# Reading mutations in a minibinder against an HxlR family regulator

The target is an HxlR family transcriptional regulator from a Lokiarchaeota archaeon.

Target sequence: MVQTPSQAKKRDQPQDTSQETPLHWHCVKHSNAATCDSDCSFHELLGLFSKTHALPIVRQLLLTEKLRFNELLEKVGGSPKTLTSRLRDLEQFGLITRAVFNEVPIRVEYSLTTPGKELEDLFERMAIWIRKWRTKSSQ

The starting design is an 80-residue minibinder.

Starting sequence: SKLSKAQLERIGDQADAVYESTGDPELAAEAAELAHVAYVKYPELPEEDEEEDPPEYYGLSPEETVRRHRAILRRYLASQ

Modelled complex:
Amino acid sequence: MVQTPSQAKKRDQPQDTSQETPLHWHCVKHSNAATCDSDCSFHELLGLFSKTHALPIVRQLLLTEKLRFNELLEKVGGSPKTLTSRLRDLEQFGLITRAVFNEVPIRVEYSLTTPGKELEDLFERMAIWIRKWRTKSSQ
Amino acid sequence: SKLSKAQLERIGDQADAVYESTGDPELAAEAAELAHVAYVKYPELPEEDEEEDPPEYYGLSPEETVRRHRAILRRYLASQ
């Protein structure tokens, strides 16, 4: 009648298999240890996306597979310093990749990584969501 | 022949300032490219020179970087 008497050690951790962290963007599960794996990464992503130019860069790279630095500067605006800093942040987070071609003059191109390209689906879901609420109110 | 992190930041900052101030689109493009190269490559050195000197990416030696820096400054000043 004992279901799992001798393997109690393997079942005492809350299992992520039951569900992910709550869908709220705040980490409420571990107030003392807000170093939760998924919640910390989500807060880092939100912080990144709140920085000037971060989302516009991603949007431009979704629209155009590869862009040179000066093309991004023209399309997104800002200064070379702030744009370079943001590109570095996005690259360090793993959303974009840099390709360097040893030419004269030097050519540096940016494109989305595979995880970065998956943001298109998330943006499409947000677009559907906002259309539902904004268009509905006008009807 | 190697540029320090501080020298690269200064080159980047001055090239950025040329970009922000010039009305010449060719100079602006050259200044933006130089600022980008200075900011992206050299401040990302793998470690404090203990492991390796940075690779010669971009085809720009330290001497060529300085030469291009002086060239954009001269063109900017002449355009004032």
């Amino acid at each position: 009648m004992v279901q799992t008497p001798s393997q109690a050690k393997k079942r005492d951790q809350p299992q992520d298999t039951s569900q992910e962290t709550p869908l709220h963007w705040h980490c409420v599960k571990h107030s003392n240890a807000a170093t939760c794996d998924s919640d910390c990464s989500f807060h880092e992503l939100l912080g990144l996306f709140s920085k000037t130019h971060a989302l516009p860069i991603v949007r431009q790279l979704l629209l155009t597979e590869k862009l040179r630095f000066n093309e991004l500067l023209e399309k997104v605006g800002g200064s070379p310093k702030t744009l370079t800093s943001r590109l570095r942040d996005l690259e360090q987070f793993g959303l974009i990749t840099r390709a360097v071609f040893n030419e004269v003059p030097i050519r540096v191109e940016y494109s989305l990584t595979t995880p970065g390209k998956e943001l298109e689906d998330l943006f499409e879901r947000m677009a559907i969501w906002i259309r539902k609420w904004r268009t509905k109110s006008s009807q | 022949s190697k540029l320090s992190k501080a020298q690269l930041e200064r080159i980047g900052d001055q090239a950025d300032a040329v970009y922000e101030s010039t009305g010449d689109p060719e100079l602006a493009a050259e200044a933006a490219e130089l600022a980008h190269v200075a900011y992206v490559k050299y401040p990302e050195l793998p470690e404090e020179d203990e492991e390796e000197d940075p690779p010669e990416y971009y085809g720009l030696s330290p001497e060529e970087t300085v030469r291009r820096h002086r060239a954009i400054l001269r063109r900017y000043l002449a355009s004032q």

Every structure here is predicted, and each effect comes from a computed assessment of the interface rather than a measurement.

The binder meets the target mainly through two helices. On helix 1, Asp13 forms a salt bridge with target Lys81, while Asp16 and Tyr19 rest against target Pro80. On helix 2, Glu33 pairs with target Arg68, His36 nestles by target Phe69, and Glu44 reaches target Arg88.

Each mutant is compared with the parent sequence, the best design up to that point. All mutations are in the binder.

## H36I

Problem: His36 lies against target Phe69, Thr84, Val108 and Tyr110, hydrogen bonding to the threonine and tyrosine. Is predicted binding enhanced by H36I?

Solution: No, it is greatly diminished, and no reliable complex emerges. Isoleucine cannot make those hydrogen bonds, which probably matters in this partly polar site.

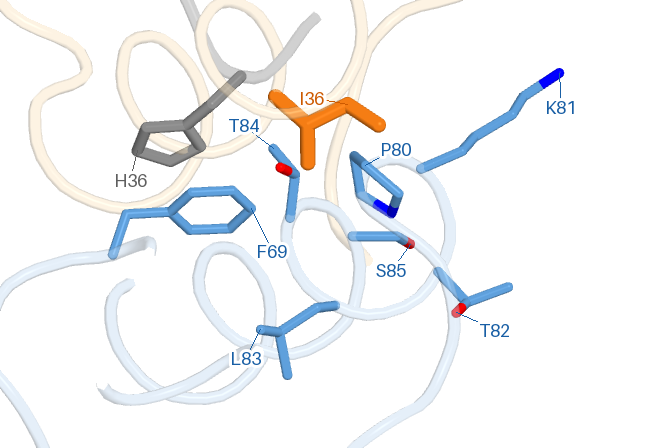
H36I overlaid on the parent's pose near target Phe69 and Thr84, with the old side chain gray, the new one orange and target residues blue. These views use one predicted model apiece and draw its polar contacts as dashes; the description keeps to bonds found in a majority of the models.

## A32Y

Problem: Ala32, on helix 2, grazes target Phe69, Asn70, Leu73 and Pro80. Is the A32Y mutant predicted to bind less well than the parent sequence?

Solution: Yes, far less well. Its placement becomes uncertain, probably because an aromatic ring cannot fit where a methyl group sits.

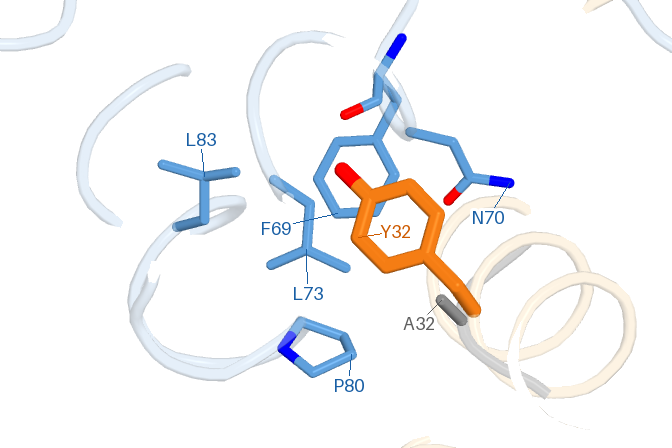
A32Y overlaid on the parent's pose, with target Phe69, Asn70, Leu73 and Pro80.

## H36N and Y58F

Problem: His36 hydrogen bonds to target Thr84 and Tyr110, and loop residue Tyr58 leans on target Val100. Do H36N and Y58F together affect predicted binding?

Solution: They don't appear to, and the parent sequence stays. Asn36 retains the hydrogen bonds and the Phe69 contact, though it packs less extensively, and Phe58 still meets Val100. A compact polar side chain seems able to replace histidine, although neither mutation is tested alone.

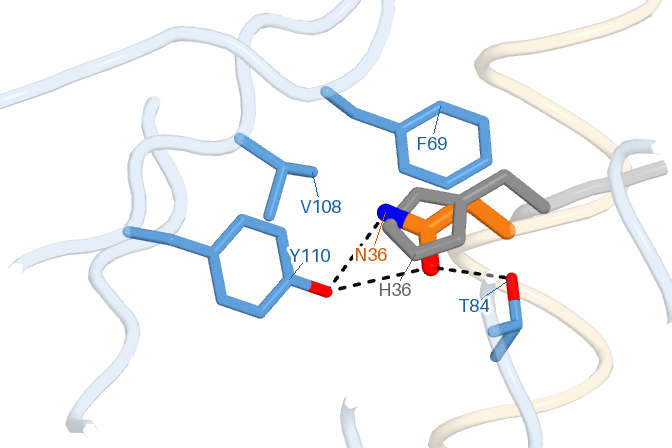
H36N with target Phe69, Thr84, Val108 and Tyr110.

## A32T

Problem: Ala32 sits just within reach of target Phe69, Asn70, Leu73 and Pro80. Where does A32T stand relative to the parent sequence in predicted binding?

Solution: Far behind, without a dependable pose. Even a small branched residue may crowd this spot, and threonine also suits helices less well than alanine.

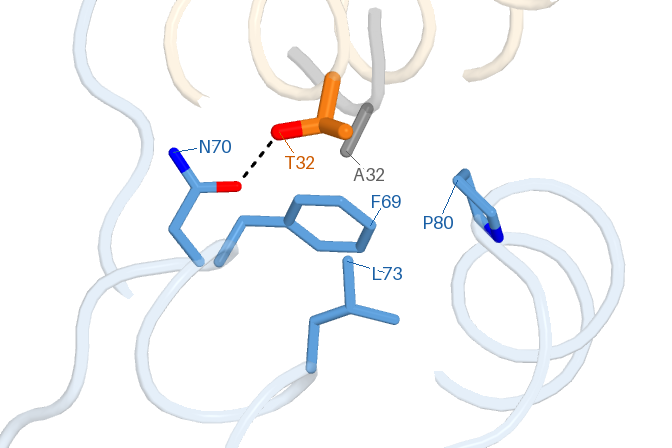
A32T with target Phe69, Asn70, Leu73 and Pro80.

## E48D

Problem: Glu48 lies in a loop and has no consistent contact with the target. Is E48D predicted to strengthen or weaken binding?

Solution: To strengthen it, so E48D enters the parent sequence. Asp48 keeps the charge on a shorter side chain and also stays clear of the target. The contacts do not explain the gain.

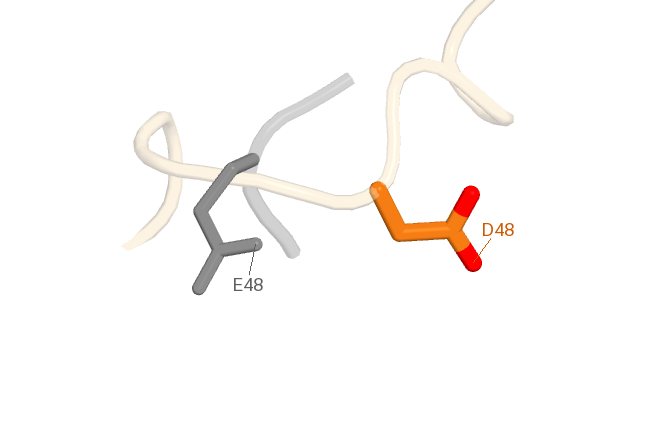
E48D, with no target residue near enough to draw.

## Y57F

Problem: Loop residue Tyr57 brushes target Arg98 and Val100. For predicted binding, is Y57F a help, a hindrance or neither?

Solution: Neither, really, and it is not kept. Phe57 makes no lasting contact, suggesting that the hydroxyl and those glancing touches contribute little.

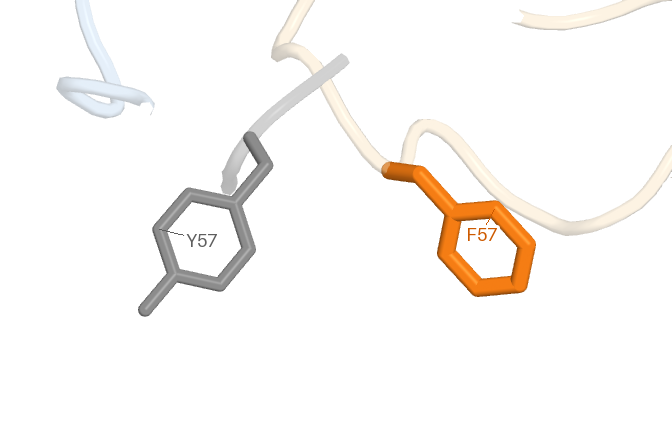
Y57F with the parent overlaid on the new pose and no target residue near enough to draw.

## D16Q and L60F

Problem: Asp16 rests on target Pro80, while loop residue Leu60 skims target Asn102 and Ile106. Is predicted binding enhanced by D16Q with L60F?

Solution: Yes, and both are carried forward. Gln16 keeps the Pro80 contact and adds a hydrogen bond to the backbone of target Lys81. Phe60 settles against Ile106, while binder His36 loses touch with target Val108. The longer amide, the larger hydrophobic surface or both could be responsible.

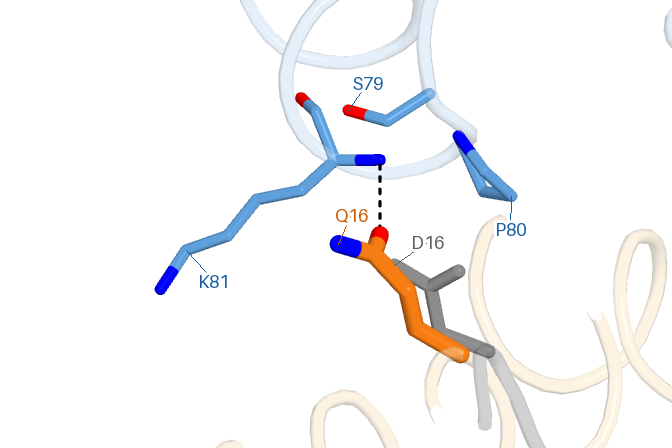
D16Q with target Ser79, Pro80 and Lys81.

## E44M

Problem: Glu44 lies against target Arg88 and forms a salt bridge with it. Is the E44M mutant predicted to bind less well than the parent sequence?

Solution: No, about as well, so the parent is retained. Met44 only grazes Arg88, and binder Tyr57 replaces Val40 against target Arg98. The salt bridge seems dispensable, perhaps because water competes for these charges.

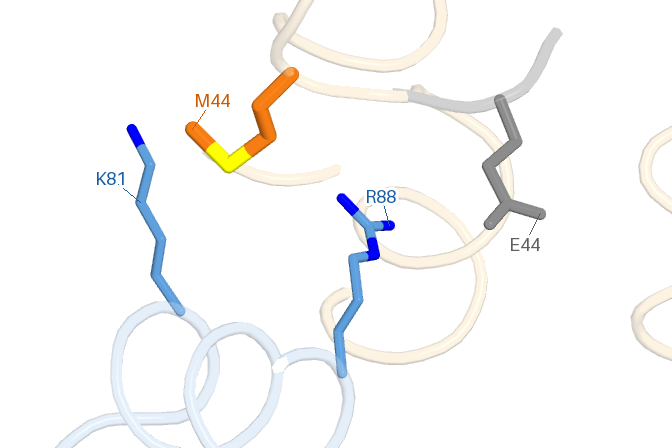
E44M with the parent overlaid on the new pose, beside target Lys81 and Arg88.

## A32Y with the updated parent

Problem: The parent sequence now carries E48D, D16Q and L60F, and Ala32 still lightly touches target Phe69, Asn70, Leu73 and Pro80. Does A32Y affect predicted binding here?

Solution: It seems to: binding weakens sharply, and the pose is again unresolved. The other mutations apparently open no room for a ring.

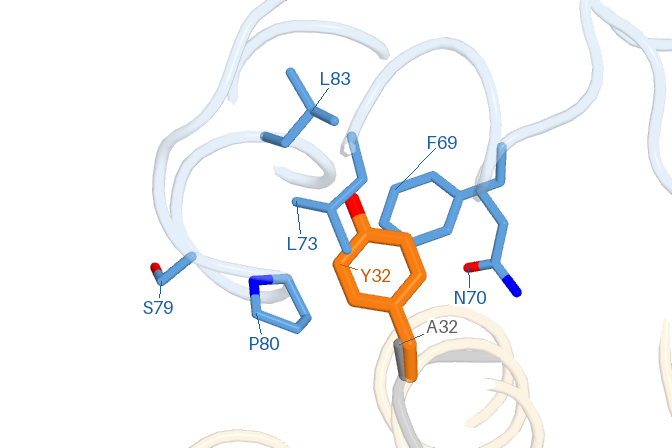
A32Y overlaid on the parent's pose, with target Phe69, Asn70, Leu73 and Pro80.

## E33V

Problem: In the current parent, Glu33 makes only light contact with target Asn70 and Ile106. Where does E33V stand in predicted binding?

Solution: Far behind the parent, with no trustworthy complex. Such light contacts hardly explain this. Valine may unsettle the helix, and it removes a charge that pairs with target Arg68 in the starting design.

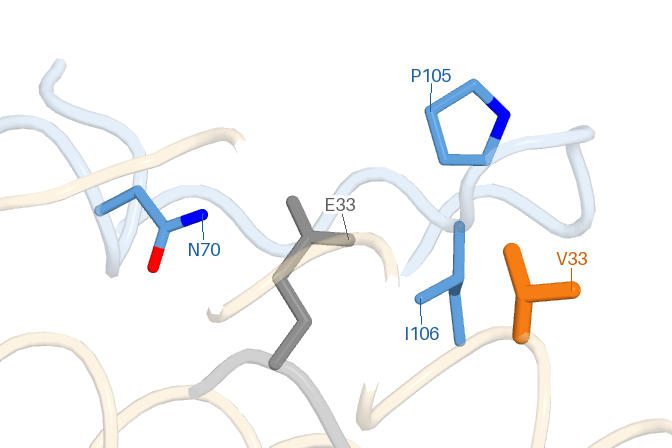
E33V overlaid on the parent's pose, with target Asn70, Pro105 and Ile106.

## Y39W

Problem: Tyr39, on helix 2, covers target Pro80, Lys81 and Thr84. Is Y39W predicted to strengthen or weaken binding?

Solution: To weaken it. Trp39 touches the same residues, and binder Glu33 even regains its salt bridge with target Arg68. The contacts leave the loss unexplained, though the bulkier ring may fit less comfortably.

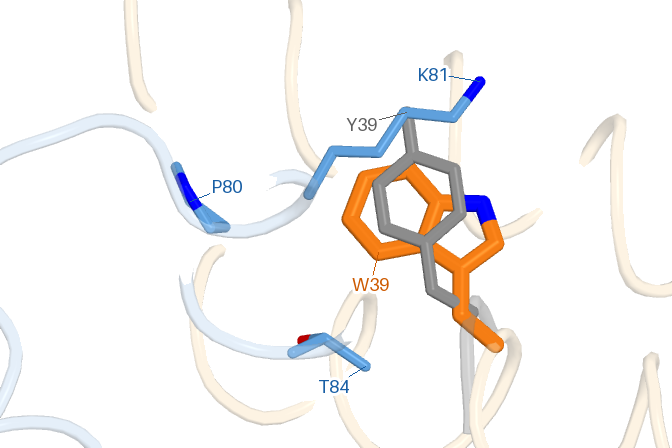
Y39W with target Pro80, Lys81 and Thr84.

## D13Y

Problem: Asp13 forms a salt bridge with target Lys81. For predicted binding, is D13Y a help, a hindrance or neither?

Solution: A severe hindrance, leaving the binder without a credible placement. Tyrosine adds bulk and removes the negative charge, so this ion pair may help anchor helix 1.

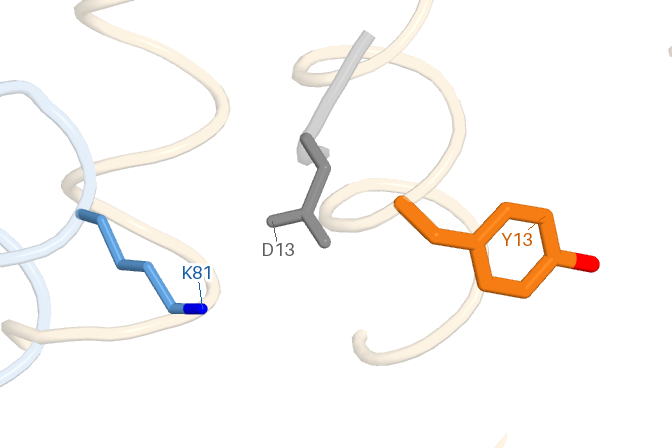
D13Y overlaid on the parent's pose, with target Lys81.

## Q16L

Problem: Gln16 touches target Pro80 and hydrogen bonds to the backbone of target Lys81. Is predicted binding enhanced by Q16L?

Solution: No, it is diminished. Leu16 lies against both residues but cannot form the hydrogen bond. Binder Tyr39 also loses target Pro80, and Val40 loses target Arg98. This suggests that the amide contributes to the earlier gain from D16Q and L60F.

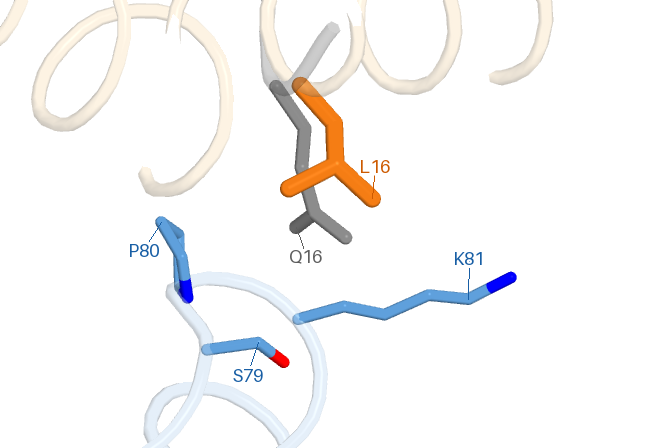
Q16L with target Ser79, Pro80 and Lys81.

## Y19L

Problem: Tyr19, on helix 1, lies across target Leu73 and Pro80. Is the Y19L mutant predicted to bind less well than the parent sequence?

Solution: Yes, far less well, and its pose is doubtful. Hydrophobicity alone seems insufficient, as leucine lacks the reach and flat face of an aromatic ring.

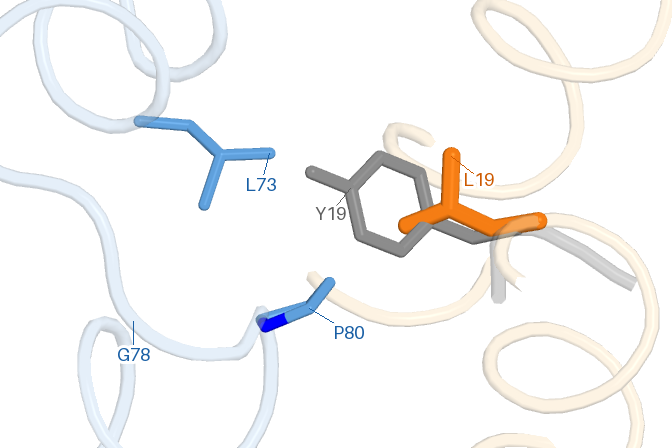
Y19L with target Leu73, Gly78 and Pro80.

## H36Y

Problem: His36 now contacts target Phe69, Thr84 and Tyr110, still hydrogen bonding to the last two. Does H36Y affect predicted binding?

Solution: It seems to: binding weakens greatly, with no convincing pose. Tyrosine can hydrogen bond, but is probably too long to do so where histidine and asparagine do.

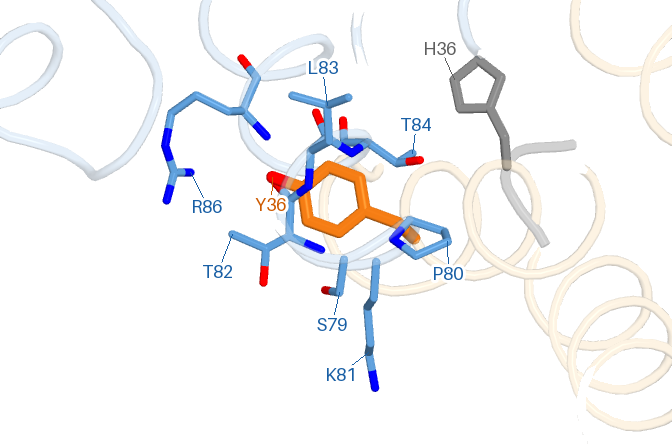
H36Y overlaid on the parent's pose, with target Pro80, Leu83 and Thr84.

## Y42A

Problem: Tyr42, on helix 2, has no regular contact with the target. Where does Y42A stand relative to the parent sequence in predicted binding?

Solution: Ahead, and it is carried forward. Ala42 has no such contact either, so the interface offers no explanation. Alanine's preference for helices is one possibility.

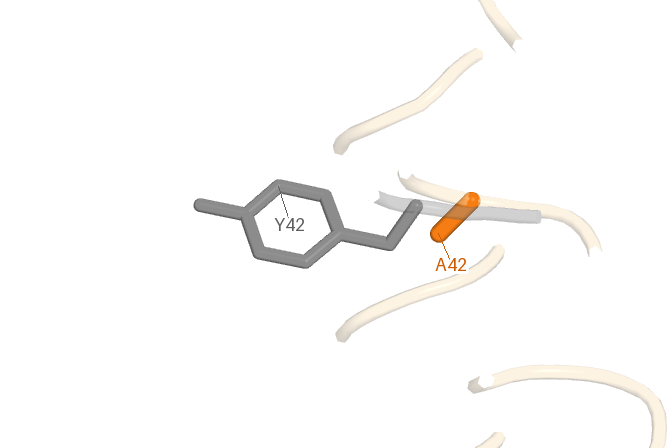
Y42A, with no target residue near enough to draw.

## A32Q

Problem: Ala32 remains in faint contact with target Phe69, Asn70, Leu73 and Pro80. Is A32Q predicted to strengthen or weaken binding?

Solution: To weaken it greatly. Gln32 presses against Asn70 and Leu73, but the backbone of binder Ala29 loses its hydrogen bond to Asn70. As with tyrosine and threonine, extra volume probably prevents a close approach.

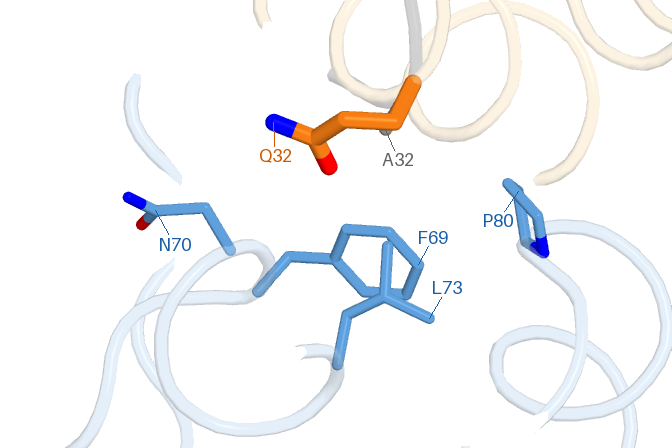
A32Q with target Phe69, Asn70, Leu73 and Pro80.

## S79A

Problem: The binder's Ser79, on helix 3, makes no sustained contact with the target. For predicted binding, is S79A a help, a hindrance or neither?

Solution: A help, and it joins the parent sequence. Ala79 also stays off the target. Elsewhere, binder Glu30 meets target Pro105, and Glu33 hydrogen bonds to target Asn70 and touches Ile106, while Ala35 leaves target Pro80. The effect is presumably indirect, perhaps through a steadier helix.

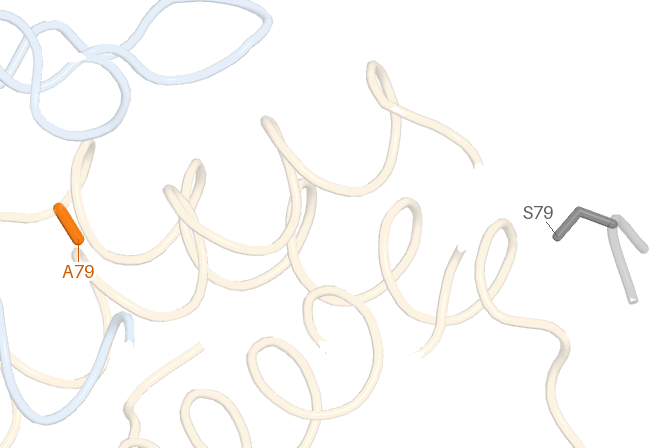
S79A with the parent overlaid on the new pose and no target residue near enough to draw.

## Y19R and P43L

Problem: Tyr19 rests on target Leu73 and Pro80, and Pro43 on target Arg88. Is predicted binding enhanced by Y19R with P43L?

Solution: No, it is diminished, and neither is kept. Arg19 and Leu43 touch the same partners as before. Arginine may have the reach that leucine lacks at position 19 while suiting the nonpolar patch less well than tyrosine, but either mutation could cause the loss.

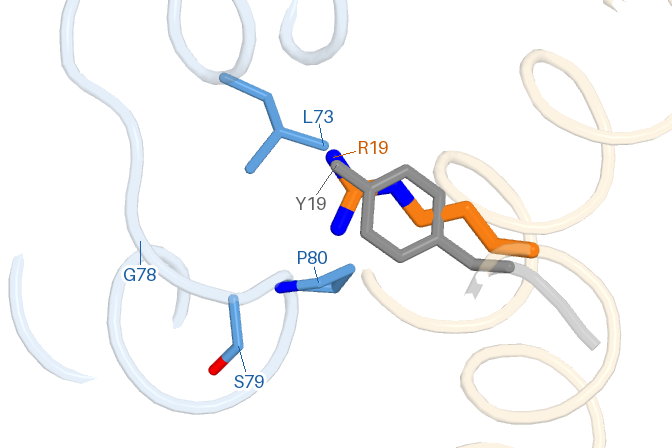
Y19R with target Leu73, Gly78, Ser79 and Pro80.

## What this target wants from a binder

The best design carries D16Q, Y42A, E48D, L60F and S79A. It is predicted to bind far better than the starting design, with a confidently modelled interface.

Final sequence: SKLSKAQLERIGDQAQAVYESTGDPELAAEAAELAHVAYVKAPELPEDDEEEDPPEYYGFSPEETVRRHRAILRRYLAAQ

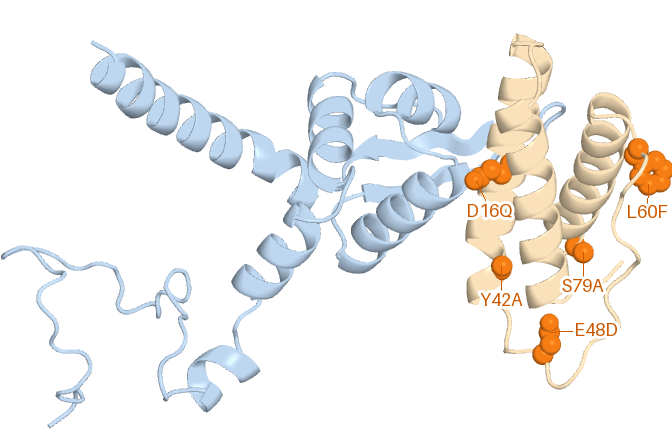
The final complex, with the target pale blue, the binder pale orange and the mutated side chains as orange spheres.

On helix 1, the predictions favor an acid at position 13 for target Lys81, glutamine at 16 for that lysine's backbone, and tyrosine at 19 over target Leu73 and Pro80.

On helix 2, they favor tiny alanine at 32, a compact hydrogen-bonding residue at 36 for target Thr84 and Tyr110, and tyrosine over tryptophan at 39. Glutamate suits position 33, where it finally engages target Arg68, Asn70 and the Val108 backbone. Binder Arg74 and Leu77 on helix 3 also contact the target around Asn102 and Ile106, though neither is tested.

Positions 44 and 57 appear tolerant, and mutations without direct contact, at 42, 48 and 79, can improve predicted binding. The predictions argue against enlarging position 32, putting isoleucine or tyrosine at 36, shrinking Tyr19, or trading the polar groups at 13, 16 and 33 for more hydrophobic ones.